The target was diphosphoinositol-polyphosphate diphosphatase from Strongyloidea.

Target sequence: MLAPWKAREGPRERLRDEDGYRIRAAGVCVNGRGKDAMVLLVSGGKEGGKWVIPGGGVEKNECAEQAARRELEEEAGVKARTLELIGLFQDDDRKHRTTVFLMEVEEELSVWEEGEHGRRRIWLPLNVGAEVVKMAHRPILNAVLAR

Starting minibinder sequence: LAFIYALTDPELRALRLLLQEMKGNRAQIRRMIRRNGFTDEDFEEVMGVGVDRVIEIVEEIERENERRRRASQ

The predicted pose of the binder on its target:
């Protein structure tokens, strides 16, 4: 007999495209306008040694936009709404294909799932964020800067 | 500047680049420090020590951390 609360963990199946690429979604959270624009990054990469755009695998019972919002809450502790699609980005070394959305933060949580496990978050000027973010994510922030 | 010694390497790099970008703009530095959950006391300490000197301190810590990583290999 299974306990009812264990069913709340949700699906864990990782979706892949026909070529084996992991299907992912991410959210670029921006606050402010023009040269005052700031972006939200989280610690990531091996050993947490890099800044990354929050995101993760799309699960079978959600679309990319829903996955991006879920990952933002889990990884960065924010609840956000989607402003627009930025684009589709690939990381051929990791075999990741990521759909990326521009997001507006509606609520920042002081306690969040991955923050309790050491995940850091930071707000940076967008140009500084593009400089510090992991190399594979730089084209994404450059695309936002070009707008 | 006790808070600087608690920062991770990626946080140290971000702080250094942020201060370099905003040097000379007291209001913008305060806004960024507060946006990231630090106190007005932290801000006043940074300004009191001086932005250029804080950048130097961060760079020294980054170099020391790199030496420790190399020694651990």
């Amino acid at each position: 007999m299974l306990a009812p609360w264990k069913a709340r963990e949700g699906p864990r199946e990782r979706l892949r495209d026909e070529d084996g690429y992991r299907i992912r979604a991410a959210g670029v959270c921006v606050n402010g306008r023009g040269k005052d624009a700031m972006v939200l990054l989280v610690s990531g990469g091996k050993e947490g040694g890099k800044w990354v755009i929050p995101g993760g695998g799309v699960e079978k019972n959600e679309c990319a936009e829903q996955a991006a919002r879920r990952e933002l809450e889990e990884e960065a502790g924010v609840k956000a709404r989607t402003l627009e699609l930025i684009g589709l980005f690939q990381d051929d070394d990791r075999k990741h294909r990521t759909t990326v959305f521009l997001m507006e933060v509606e609520e920042e949580l002081s306690v969040w799932e991955e923050g309790e496990h050491g995940r850091r978050r930071i707000w940076l000027p967008l140009n500084v964020g593009a400089e510090v973010v992991k190399m594979a994510h730089r084209p994404i922030l450059n695309a936002v800067l070009a707008r | 500047l006790a808070f600087i010694y608690a920062l991770t390497d990626p946080e140290l790099r971000a702080l250094r680049l942020l201060l370099q970008e905003m040097k000379g703009n007291r209001a913008q530095i305060r806004r960024m420090i507060r946006r990231n959950g630090f106190t007005d006391e932290d801000f006043e300490e940074v300004m009191g020590v001086g932005v250029d000197r804080v950048i130097e301190i961060v760079e020294e810590i980054e170099r020391e951390n790199e030496r420790r990583r190399r020694a651990s290999q």

All structures and binding effects described here were computed, not measured.

The first mutant carried R35W in binder helix 3, where the arginine lay against target M38 and W123 and formed a salt bridge with E108. Predicted binding was greatly reduced, and the starting design remained the current lead. The tryptophan kept W123 and reached target N31 but lost M38 and E108, suggesting that its broad, rigid ring fitted the site poorly.

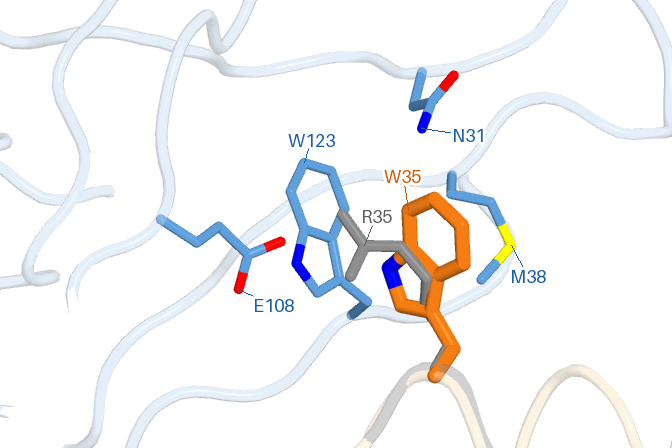
R35W beside target N31, M38, E108 and W123, with the old side chain gray, the new one orange and target residues blue. Dashes in these pictures mark polar contacts in a single prediction; the description keeps to bonds found in a majority of the models.

R35M replaced the same salt-bridging arginine with methionine. The mutation was computed to be strongly favorable, and this mutant became the current lead. M35 contacted target N31, M38 and W123 together, while binder R31 gained hydrogen bonds to target N31 and binder M32 reached W123. A flexible nonpolar chain probably suited this surface well enough to make the salt bridge dispensable.

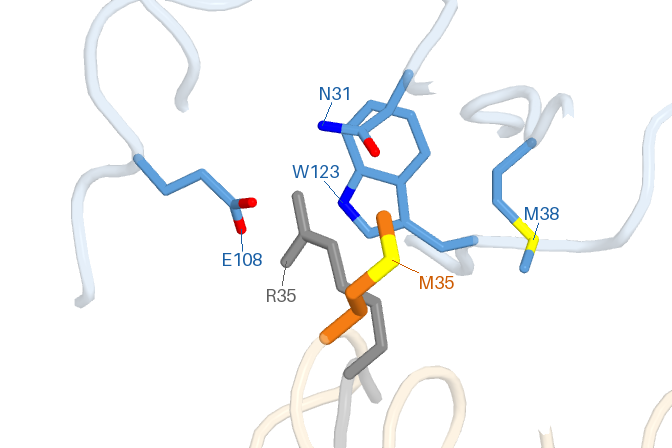
R35M beside target N31, M38, E108 and W123.

On that background, Q28M altered a helix 3 glutamine that only grazed target K35, D36 and M38. Predicted binding was essentially unchanged. The methionine rested against D36, a charged loop residue that presumably offered it little nonpolar surface.

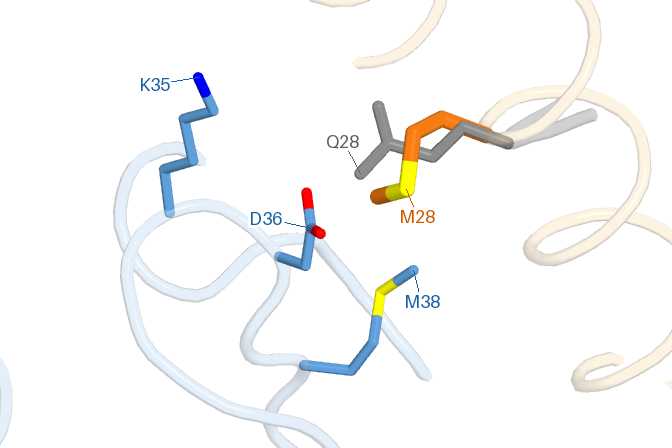
Q28M near target K35, D36 and M38.

In binder helix 2, L17Y replaced a leucine in faint contact with target V128, E131 and V132. It was expected to reduce affinity sharply. The tyrosine made fuller contact with E131 and V132, so the contacts alone did not explain the penalty; the larger ring may have been hard to accommodate in this background.

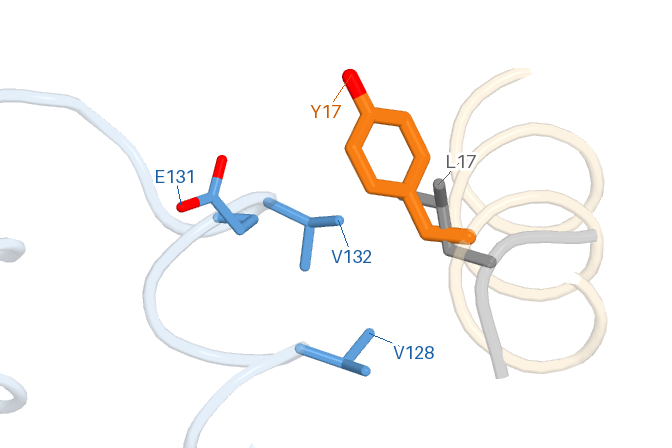
L17Y with target V128, E131 and V132.

A14M lengthened a helix 2 alanine that sat against target L124. This mutation was predicted to diminish binding. Although the methionine added target W51 and V132, contacts shifted elsewhere: among other changes, binder P10 lost its packing against W51 and binder M22 left target P125. A small side chain here probably allowed the helix to sit close to the target.

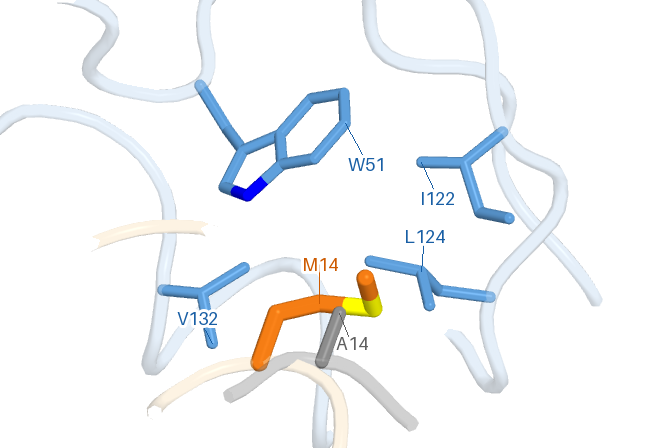
A14M among target W51, I122, L124 and V132.

M22I placed a branched side chain where a helix 2 methionine met target P125. The computed effect was about neutral. The shorter isoleucine only brushed the proline, which suggested that close packing from this position contributed little.

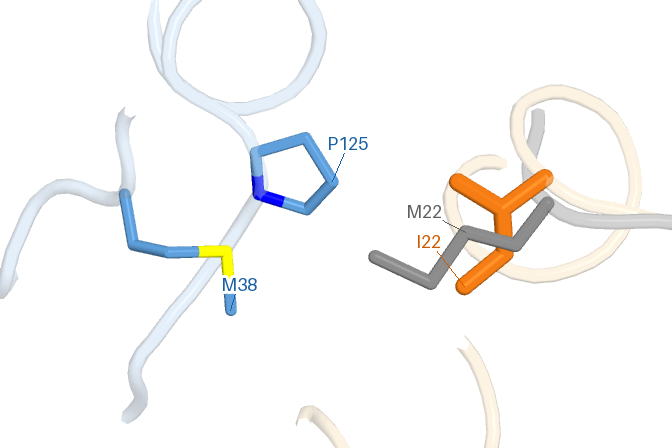
M22I near target M38 and P125.

L17H put histidine in place of the binder leucine bordering target V128, E131 and V132. The change was computed to be strongly unfavorable. Histidine contacted V132, but binder L18 lost target P125 and binder R31 lost its hydrogen bond to the backbone of target N31. The polar ring may have disturbed how both helices were seated.

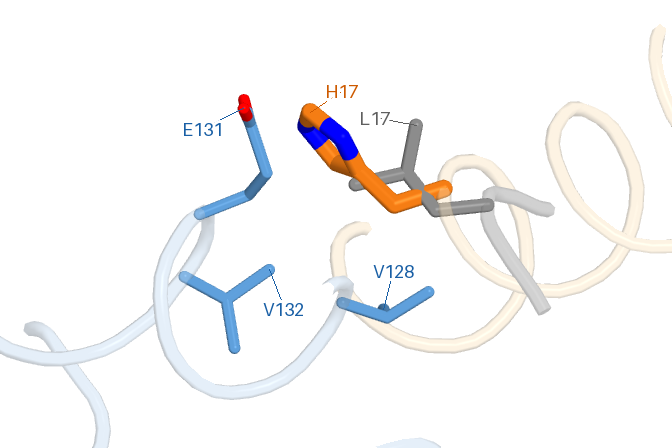
L17H with target V128, E131 and V132.

L18A trimmed the adjacent binder leucine, which lay against target L124 and P125. Predicted binding was improved, and the mutant, now carrying R35M and L18A, became the current lead. The alanine retained only P125. Elsewhere, binder E21 gained packing against target N127 and binder Q28 hydrogen-bonded to the backbone of target K35, while binder R31 lost target M38 and binder M32 lost W123 and L124. Removing bulk probably let the helices settle into a better overall fit.

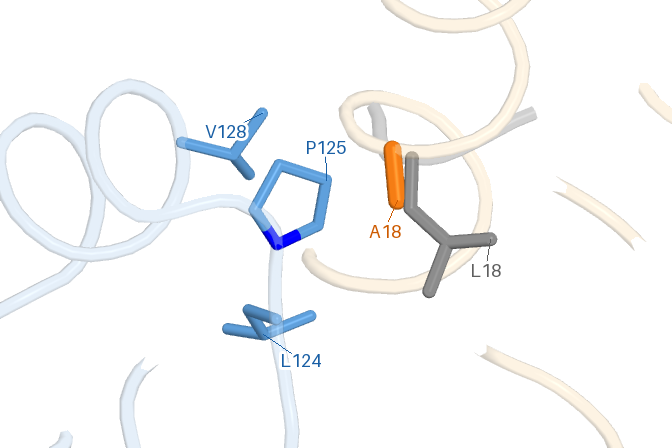
L18A beside target L124, P125 and V128.

M35L exchanged the binder methionine touching target N31, M38 and W123 for leucine. Affinity was expected to stay about the same, and methionine was retained. Leucine held all three contacts, although binder L17 lost target E131 and binder Q28 lost its bond to K35. Either medium-sized nonpolar side chain appeared to suit the site.

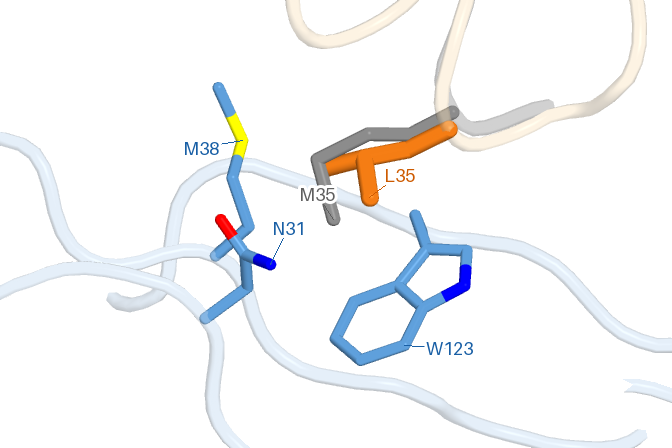
M35L against target N31, M38 and W123.

R13K changed a helix 2 arginine that skimmed target E131 and V132. It made no clear difference to predicted binding. The lysine lay near the similarly charged target K50, but any repulsion was apparently small.

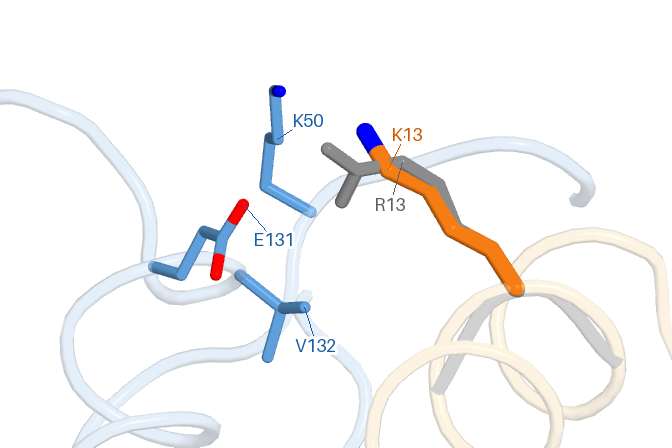
R13K near target K50, E131 and V132.

M32Q introduced an amide where a helix 3 methionine leaned on target M38. The mutation was expected to reduce affinity. Glutamine kept the M38 contact and added a hydrogen bond to the backbone of target W123. That bond probably failed to repay the cost of stripping water from a polar group in a largely nonpolar patch.

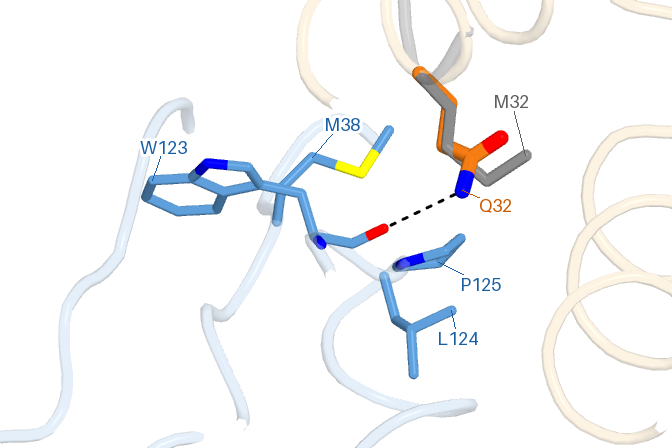
M32Q among target M38, W123, L124 and P125.

R31T removed a helix 3 arginine that hydrogen-bonded to the side chain of target N31 and the backbones of N31 and D36. Predicted binding was about the same. Threonine made no lasting contact with the target, so those bonds seemed to bring little net benefit, perhaps because water could replace them.

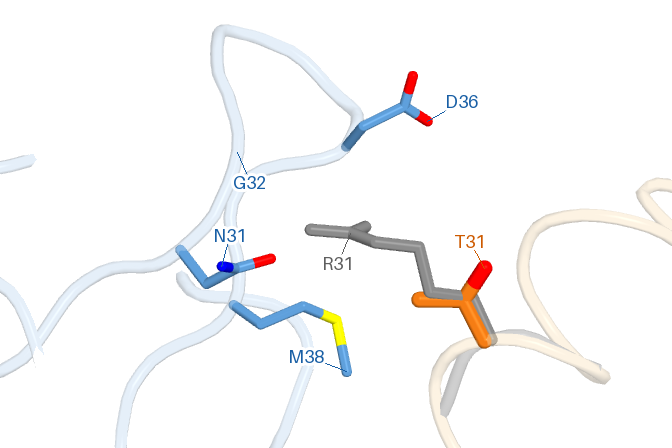
R31T near target N31, G32, D36 and M38.

L17Y was then made in the lead containing L18A, where binder L17 rested on target E131. Here it was computed to be roughly neutral and was not retained. Tyrosine again contacted E131 and V132, while binder A18 lost target P125. The contrast with the earlier large penalty suggested that a smaller neighbor at position 18 gave the helix room to accommodate the ring.

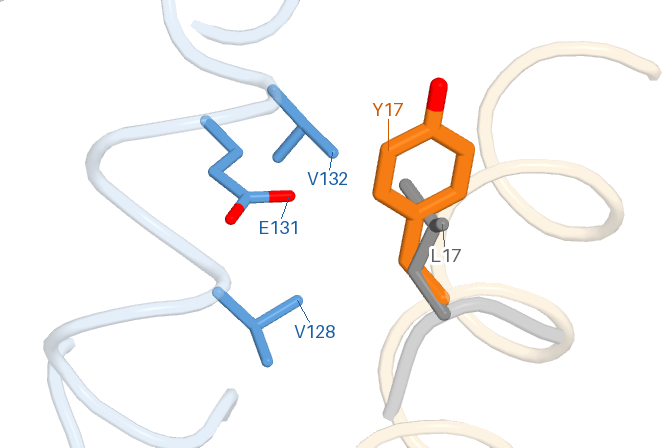
L17Y with target V128, E131 and V132.

R13E reversed the charge of the binder arginine lying loosely beside target E131 and V132. It was predicted neither to boost nor to diminish binding appreciably. Glutamate made only glancing contact with V132. With arginine, lysine and glutamate all comparable, charge appeared unimportant at this position.

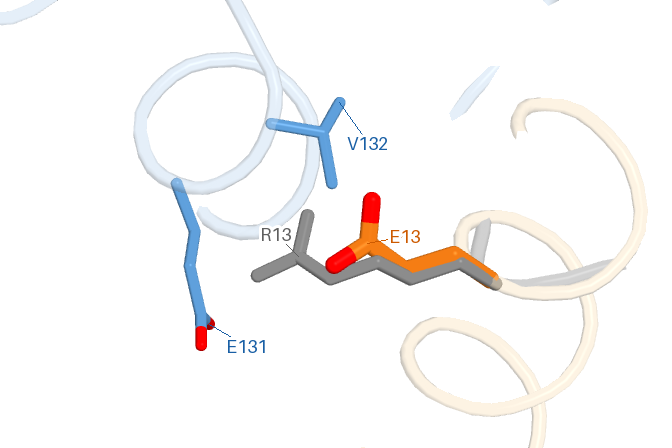
R13E near target E131 and V132.

R31V substituted a small nonpolar residue for the binder arginine bonded to target N31 and D36. Expected affinity hardly moved. Like threonine, valine had no persistent target contact, supporting the inference that these hydrogen bonds were dispensable.

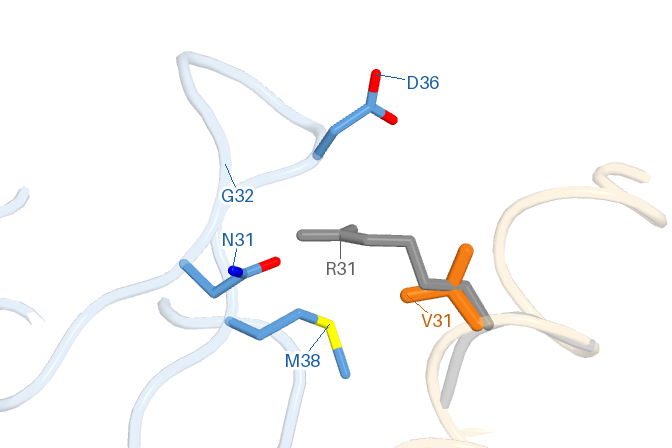
R31V near target N31, G32, D36 and M38.

In binder helix 1, A6G removed the methyl group of an alanine that scarcely reached target R120. The computed effect was close to neutral. Glycine remained just as marginal to the interface, and its greater backbone flexibility carried no evident cost.

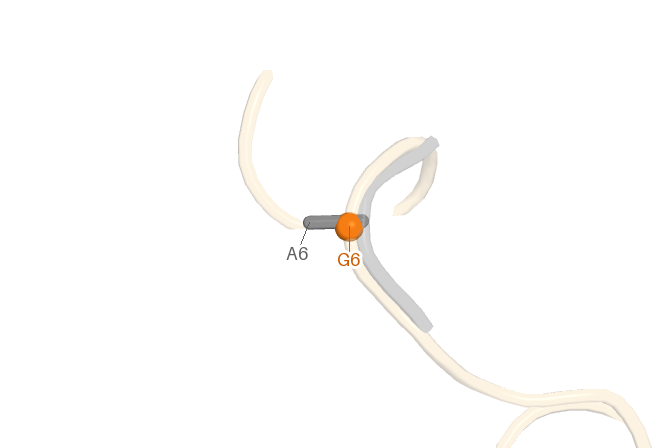
A6G, with no target residue close enough to be drawn.

Q28M was also made in the lead containing L18A, where the glutamine touched target M38 and hydrogen-bonded to the K35 backbone. Predicted binding was again essentially unchanged, and glutamine was kept. Methionine traded both interactions for contact with target D36, suggesting that the K35 bond was not the main source of the gain from L18A.

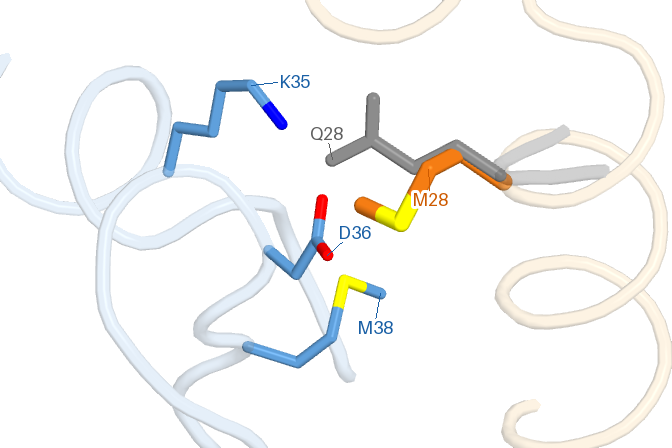
Q28M near target K35, D36 and M38.

The best design overall carried R35M and L18A. Its predicted binding was greatly improved over the start, and its interface was modelled with confidence.

Final sequence: LAFIYALTDPELRALRLALQEMKGNRAQIRRMIRMNGFTDEDFEEVMGVGVDRVIEIVEEIERENERRRRASQ

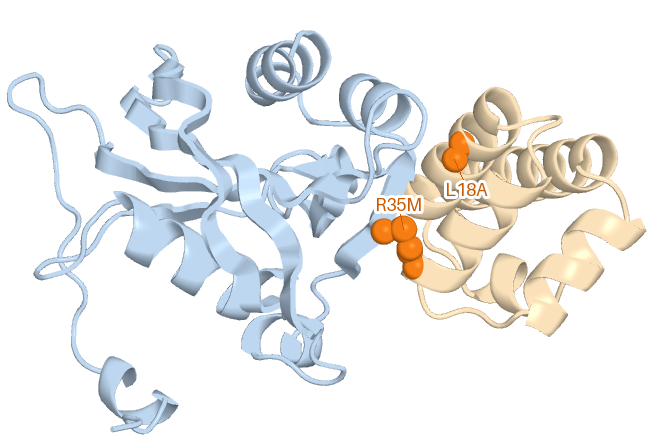
The final complex, with the target pale blue, the binder pale orange and the side chains changed by L18A and R35M as orange spheres.

Taken together, the predictions favored a binder that fitted two helices closely against the largely nonpolar target surface formed by M38, W51, W123, L124 and P125. On binder helix 3, position 35 called for a medium-sized nonpolar side chain, methionine or leucine, and position 32 did better with methionine than glutamine. On helix 2, alanine was preferred at positions 14 and 18, facing target L124 and P125. The modelled interface also included binder P10 against target G49 and W51, a salt bridge from binder E11 to target R120, and hydrogen bonds from binder E21 to target N127 and from binder N36 to the W123 backbone. These four binder positions were never mutated, so their requirements remained untested.

The predictions argued against tryptophan or arginine at binder position 35, a polar amide at 32, and bulk at 14 or 18. Leucine was the safer choice at 17, where rings were strongly unfavorable alongside L18 and tyrosine was merely tolerated alongside A18. Positions 6, 13, 22, 28 and 31 accepted every substitution tried. Additional contacts or hydrogen bonds did not in themselves improve predicted binding, which appeared to depend more on matching side-chain size and polarity to the nonpolar center of the site.